The target is a co-chaperone DjlA N-terminal domain-containing protein from Rhodobacterales.

Target sequence: MIRVNILQRNNKDKGGPPLPDLPHALTPEDCLIAVMMTVSLSDGQIRTSELLRIEEIVDHLPVFASYDADRIKQVSQTVFDLMSEEDGLDALFGLVRENLPNHLWETAYAMACDVAAADAVMREGELRLLEEIRYELNIDRLHAAAIERGARARHMTL

Starting nanobody (VHH), numbered sequentially along the chain: EVQLVESGGGLVQPGGSLRLSCAASGRTDSIKAMGWYRQAPGKGRELVAGILSNGSIRGYADSVKGRFTISRDNAKNTLYLQMNSLRPEDTAVYYCAFGPYAVEIFFGGDADYWGQGTLVTVSS

A model of the two together, with the target as the first chain:
Amino acid sequence: MIRVNILQRNNKDKGGPPLPDLPHALTPEDCLIAVMMTVSLSDGQIRTSELLRIEEIVDHLPVFASYDADRIKQVSQTVFDLMSEEDGLDALFGLVRENLPNHLWETAYAMACDVAAADAVMREGELRLLEEIRYELNIDRLHAAAIERGARARHMTL
Amino acid sequence: EVQLVESGGGLVQPGGSLRLSCAASGRTDSIKAMGWYRQAPGKGRELVAGILSNGSIRGYADSVKGRFTISRDNAKNTLYLQMNSLRPEDTAVYYCAFGPYAVEIFFGGDADYWGQGTLVTVSS
């Protein structure tokens, strides 16, 4: 398993503070990570291939070039906490709509599709979540179809 | 403090089944996640399966999905790993881990509490 260095850091080893329960304000980068994490957790079961895809995306995209690795742990923990609660997904999308600029809403959808496409077989829960993201982020149906097809094309094997 | 005791390891033939148990004692009220890790000889420790304390989210290594099932009995404060269709590559020392942070369990970080391990050997 290849691990992204920014996910390997542990605040406990450095004597830093404990992970907070909930971030006060989300940056646009936090929101992108949160959306990707919801796809990984959508069926109440996760796959390590989806986690590896998130690490790869964070490592390669310029939007994350200056992102604090300690922050990604905090956001991920917040998503775990929310996904374990009733109505937590609705609360998460409310935070994303408030804190992610609209011009990045299709970017969030594209990242969610890449995470979902990391497994050769998309599960019903992942498909339902992608429909919910499309709705919550007001993504045009034709744009969503194009984004989904692009993600599937990038993950084809020989 | 939380103390963890694994049991259920042993020698089994390929295709067989084992059920691992991890009994927890002490103060578990701050524990939000728990999981099973394994370490084969000469290899690093890897996540096998994780679960949130309320059971709502479970995660599995790709190599064991469909064959292994993690579960918890809250009344007995015990974590289980049901291992079916065992293969020689499943041979390892299995450790249970508990902690207050799900990311430490699911992303392979340092959990706060570990058992001493139980050996599983799959051999014909």

All structures and effects below come from computational prediction, and none has been confirmed by experiment.

## Candidate 1: I57->M

The binder's I57, in CDR2, rests against target L41 and G44. With I57->M, predicted affinity for the target rises.

Methionine keeps those contacts and also reaches target I46 and M83. Elsewhere, binder Y60 loses its backbone hydrogen bond to target I46, and binder F107 leaves target M37. The longer, flexible side chain probably covers this hydrophobic patch more fully than branched isoleucine. This candidate becomes the working design.

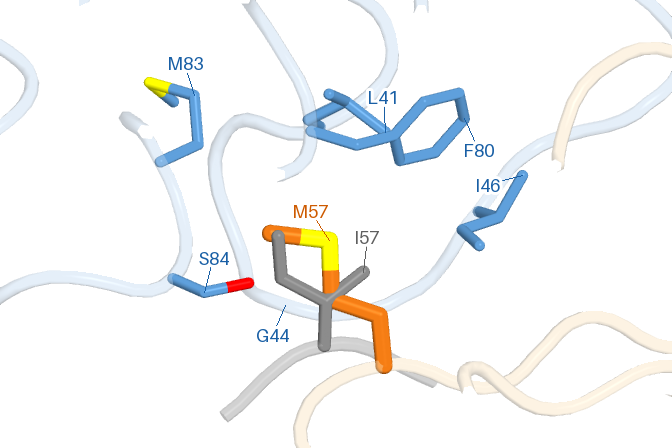
I57->M near target L41, G44, I46 and M83, with the old side chain in gray, the new one in orange and target residues in blue. These views use one predicted model apiece and draw its polar contacts as dashes; the text counts only contacts that most of the models share.

## Candidate 2: G108->S

The binder's G108, in CDR3, has no consistent contact with the target. Following G108->S, the target is expected to be bound better than by the working design.

Serine makes no lasting contact either, but its neighbors change. Binder F106 gains a backbone hydrogen bond to target T48, binder F107 meets target L52, and binder V103 leaves target S76. Serine allows fewer backbone conformations than glycine, so it may act indirectly by shaping the loop. S108 is carried forward.

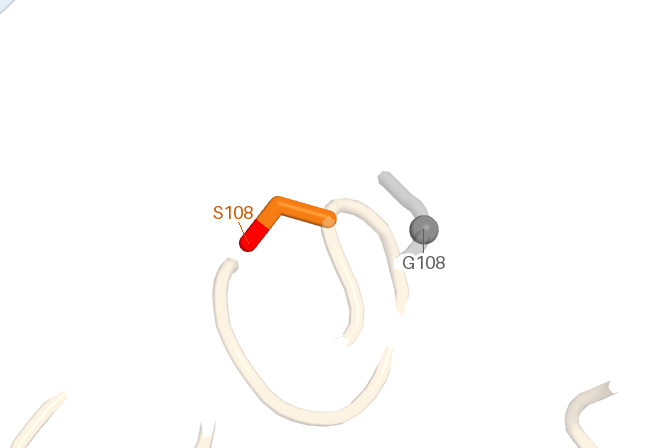
G108->S, with no target residue close enough to be drawn.

## Candidate 3: L52->F

The binder's L52, in CDR2, lies against target I46 and F80. The L52->F mutant shows greatly diminished predicted binding.

The complex cannot be modelled with confidence, so there are no new contacts to interpret. One possibility is that a rigid aromatic ring does not fit the space leucine occupies. The working design keeps L52.

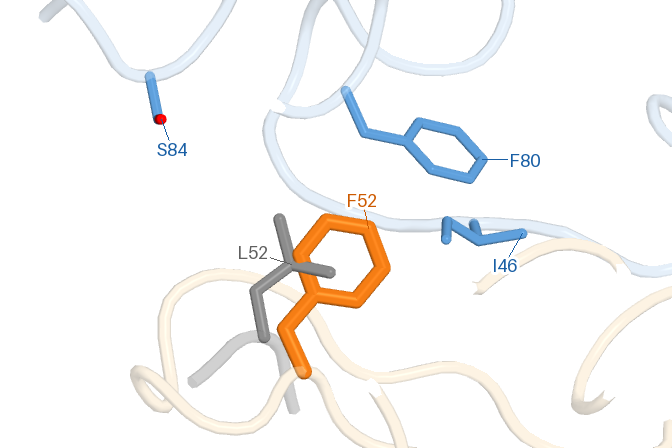
L52->F beside target I46, F80 and S84.

## Candidate 4: M57->I

The binder's M57 spans target L41, G44, I46 and M83, and M57->I restores the starting residue, now alongside S108. This variant is predicted to bind the target far worse.

Isoleucine still touches target L41, G44 and I46 but misses M83, and the binder shifts position. Binder F106 gains target F80 but loses its hydrogen bond to T48, while binder L52 leaves target I46 and binder F107 leaves target L52. As in candidate 1, methionine's reach appears to matter, so M57 stays.

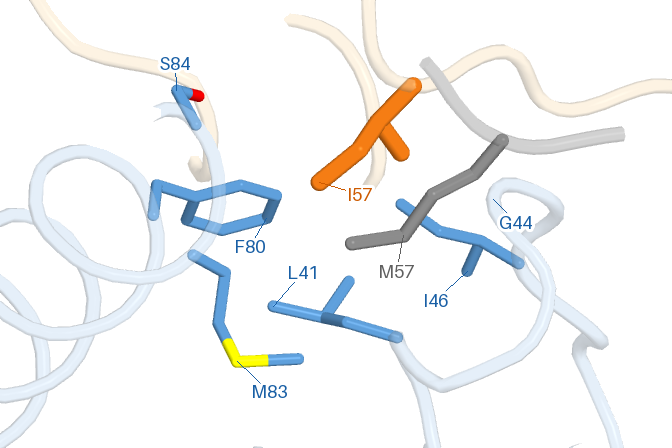
M57->I among target L41, G44, I46 and M83.

## Candidate 5: N54->D

The binder's N54, in CDR2, forms a hydrogen bond with target S84. N54->D, compared with the working design, is predicted to reduce affinity sharply.

Aspartate only grazes S84, and the binder sits differently. Binder S56 also loses its hydrogen bond to S84, binder K32 leaves target Q77, and binder L52 leaves target I46, although binder V103 picks up target S76 and F80. Aspartate resembles asparagine in shape but cannot donate a side-chain hydrogen bond, and its negative charge may be unwelcome here. N54 is retained.

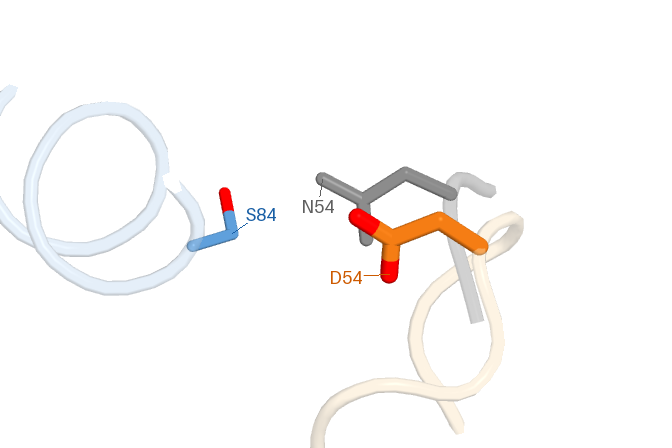
N54->D next to target S84.

## Candidate 6: L52->M

This candidate returns to binder L52, which touches target I46 and F80. Modelled binding to the target under L52->M is impaired.

Methionine holds F80 but gives up I46. Binder M57 trades target M83 for F80, and hydrogen bonds from binder S56 to target S84 and binder F106 to target T48 disappear. Taken with the phenylalanine result, this suggests a preference for a compact, branched side chain. The replacement is dropped.

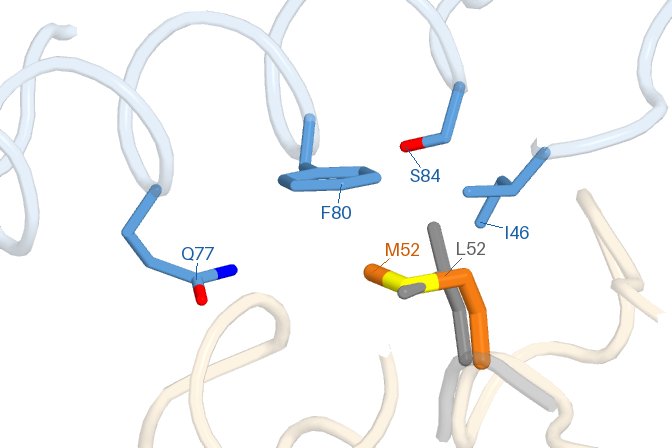
L52->M near target I46, Q77, F80 and S84.

## Candidate 7: R58->N + G59->I

In CDR2, the backbone of binder R58 is hydrogen-bonded to the backbone of target G44 and I46, while binder G59 only brushes I46. With R58->N + G59->I, predicted affinity falls.

N58 preserves the backbone pairing, and I59 settles against target I46. Binder L52 and M57 both lose I46, however, while binder M57 and F106 gain target F80. The added bulk at 59 may displace better-placed neighbors, though this candidate cannot separate the two replacements. Neither is kept.

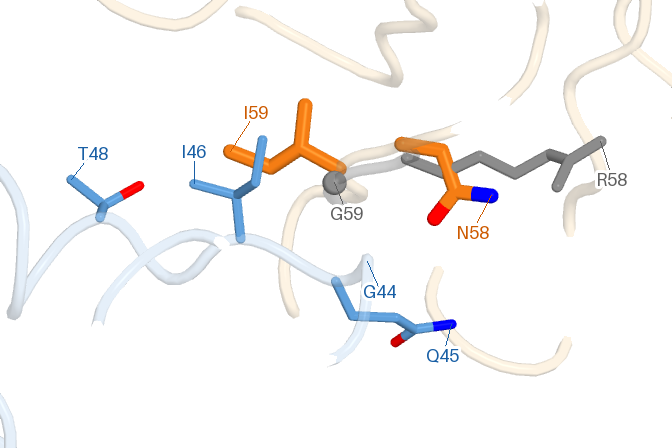
R58->N + G59->I along target G44, Q45, I46 and T48.

## Candidate 8: R58->Y

Binder R58 engages target G44 and I46 through its main chain. Following R58->Y, the target is expected to be bound less well than by the working design.

Tyrosine maintains that pairing and adds contact with target Q45, and binder M57 gains target F80. Meanwhile, binder L52 leaves target I46, and hydrogen bonds from binder N54 to target S84 and binder F106 to target T48 are lost. These losses may outweigh the gains, but the contacts do not show why arginine itself is preferred. R58 remains.

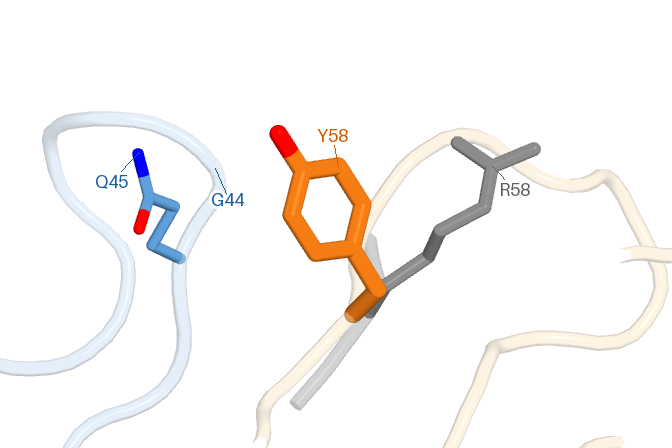
R58->Y beside target G44 and Q45.

## Candidate 9: G59->R

Binder G59, which has no side chain, makes only glancing contact with target I46. The G59->R mutant shows diminished predicted binding.

Arginine lies against I46 and hydrogen-bonds to its backbone and to target T48. Binder M57 and F106 gain target F80, and binder F107 gains I46. Yet binder L52 and M57 again lose I46, and binder R58 loses its backbone bond to target G44. The resemblance to candidate 7 suggests that a large side chain here crowds the surrounding interface, even while making contacts of its own. G59 stays.

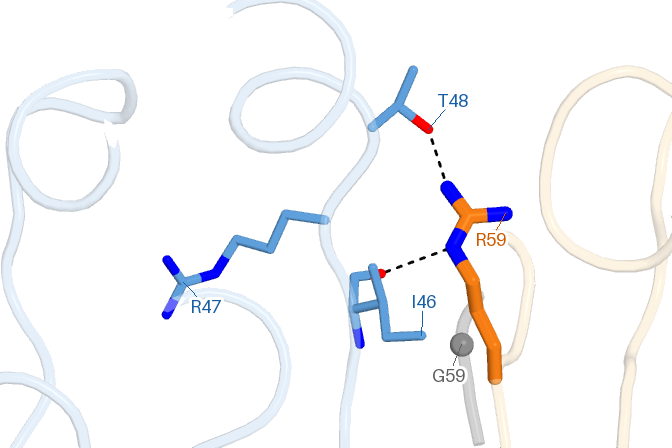
G59->R near target I46, R47 and T48.

## Candidate 10: S56->G

The binder's S56, in CDR2, sits against target S84 and hydrogen-bonds to it. The S56->G variant is predicted to bind the target worse.

Glycine loses S84 and just skims target G44, and binder L52 comes away from target I46. Removing the hydroxyl and loosening the loop could both contribute. The working design keeps S56.

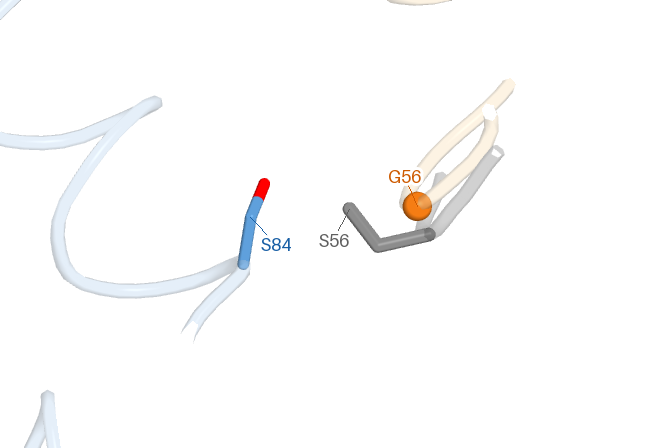
S56->G next to target S84.

## Candidate 11: V103->S + F107->M

In the working design's CDR3, V103 touches target K73, and F107 lies against target L51, L52 and E55. V103->S + F107->M, compared with that design, is predicted to enhance affinity.

S103 has only marginal contact with target K73, S76 and F80, while M107 keeps target L51 and E55. The binder's framework now engages target T48, through packing by L47 and a backbone hydrogen bond from Y60. Binder N54 loses its bond to target S84, and binder R58 its bond to target G44. Binder K65 exchanges one like-charged neighbor, target R47, for another, R123.

A smaller residue at 103 and a more flexible one at 107 may let the binder seat more comfortably, but neither can be credited alone. Both enter the working design.

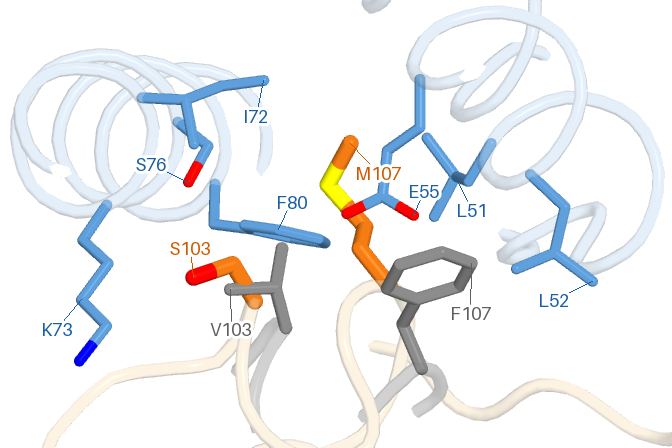
V103->S + F107->M near target L51, L52, E55, K73, S76 and F80.

## Candidate 12: L52->I + A102->Y

Binder L52 contacts target I46 and F80. Binder A102, in CDR3, also touches F80, and its backbone hydrogen-bonds to target Q77. Modelled binding under L52->I + A102->Y is improved.

Y102 keeps the backbone bond, lies across target Q77, F80 and D81, and hydrogen-bonds to D81. I52 only grazes target I46, F80 and S84, while binder M57 extends to F80 and S84 and binder R58 regains target G44. Binder K32 leaves target Q77, and bonds from binder S56 to target S84 and binder Y60 to target T48 are lost.

Tyrosine plausibly suits this stretch of helix, offering a ring to F80 and a hydroxyl to D81, although this candidate does not isolate its effect. Both replacements are carried forward.

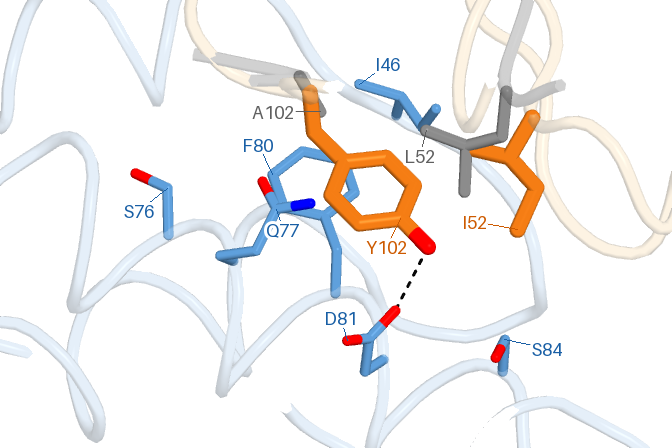
L52->I + A102->Y around target I46, Q77, F80, D81 and S84.

## Candidate 13: S56->R + Y101->L

Binder S56 now has only light contact with target G44 and S84, while Y101, in CDR3, rests on target K73 and Q77. With S56->R + Y101->L, predicted affinity falls steeply.

No reliable binding arrangement emerges. Arginine may be too large for position 56, or leucine may poorly replace a flat ring against those long target side chains, and the two effects cannot be told apart. The working design is unchanged.

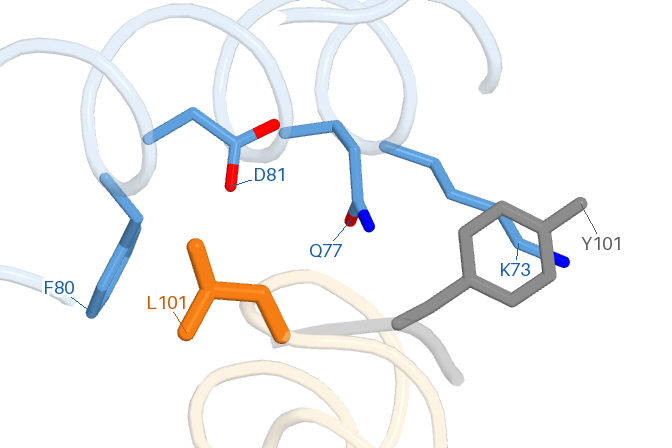
Y101->L near target K73, Q77, F80 and D81, with the variant laid onto the earlier design's pose.

## Candidate 14: Y102->A

Binder Y102 covers target Q77, F80 and D81, with hydrogen bonds to Q77 and D81. Following Y102->A, which leaves I52 in place, the target is expected to be bound far worse than by the working design.

Alanine keeps the backbone bond to Q77 and contact with F80, but loses the packing against Q77 and all contact with D81. Binder P100 also loses its backbone bond to Q77, and binder M107 leaves target M37. This reversal isolates the tyrosine and points to it as the likely source of the gain in candidate 12. Y102 stays.

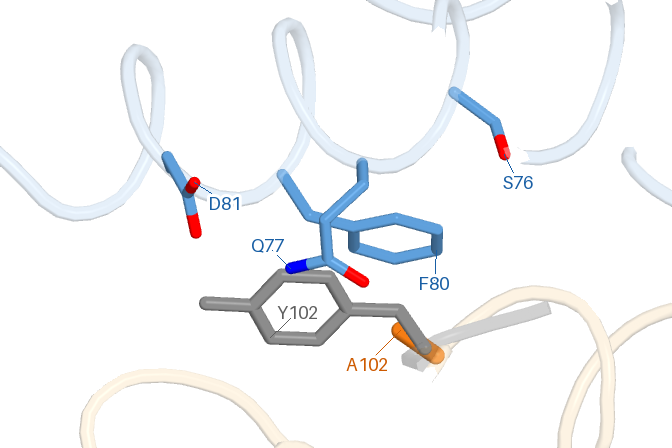
Y102->A beside target S76, Q77, F80 and D81.

## Candidate 15: P100->L + Y102->A

Binder P100, in CDR3, makes a backbone hydrogen bond to target Q77, and Y102 engages target Q77, F80 and D81. The P100->L + Y102->A mutant shows diminished predicted binding.

L100 finds no stable contact, and A102 again keeps only its bond to Q77 and contact with F80. Binder K32 trades its salt bridge with target D81 for contact with Q77, and binder I52 closes on target I46 and F80. Binder R58 loses its bond to target G44, and binder M107 leaves target M37. The decline is smaller than with Y102->A alone, so leucine may compensate in part, perhaps by letting the loop adjust. Neither replacement is kept.

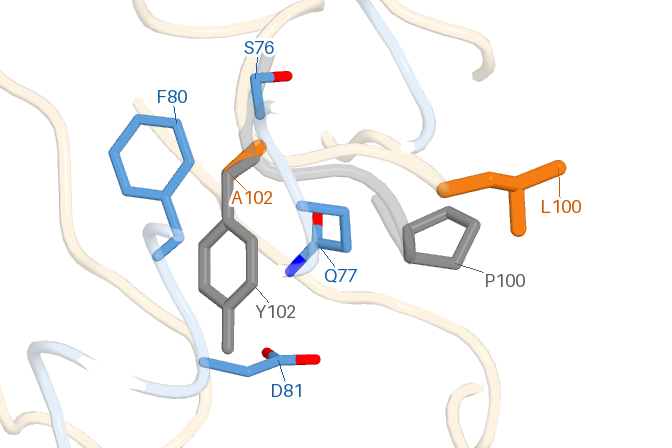
P100->L + Y102->A near target S76, Q77, F80 and D81.

## The resulting design

The best design overall is candidate 12, which carries L52->I + I57->M + A102->Y + V103->S + F107->M + G108->S. Its interface is modelled with confidence, and it is predicted to bind far better than the starting nanobody.

Final sequence: EVQLVESGGGLVQPGGSLRLSCAASGRTDSIKAMGWYRQAPGKGRELVAGIISNGSMRGYADSVKGRFTISRDNAKNTLYLQMNSLRPEDTAVYYCAFGPYYSEIFMSGDADYWGQGTLVTVSS

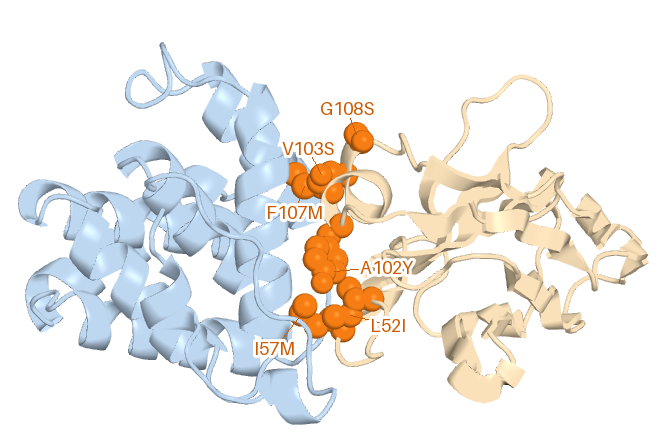
The whole final complex, with the target in pale blue, the binder in pale orange and side chains that differ from the start as orange spheres.

## What the predictions favor

The clearest preferences are at binder positions 57 and 102. At 57, the predictions favor a long, flexible hydrophobic side chain: methionine spans target L41, G44, I46, F80, M83 and S84. At 102, they favor a ring with a hydrogen-bonding tip: tyrosine covers target Q77 and F80 and bonds to D81.

Around these, binder R58 pairs its backbone with target G44 and I46, and the backbones of binder P100 and Y102 bond to target Q77. Binder Y101 rests on target K73 and Q77, while salt bridges join binder E104 to target K73 and binder K32 to target D81. Hydrophobic packing comes from binder F106 on target I46 and F80, binder M107 on target M37, L51, E55 and I72, and binder L47 on target T48. Serine is favored at binder 108, apparently indirectly, while S103 and M107 are supported only as a pair.

Elsewhere in the binder, the predictions favor leucine or isoleucine at 52, asparagine at 54, serine at 56, arginine at 58 and glycine at 59. They argue against phenylalanine or methionine at 52, aspartate at 54, bulk at 59, shortening 57 or 102, and combining R56 with L101. A new contact is not enough by itself, since several candidates gain one while disturbing the packing around target I46 and are predicted to bind less well.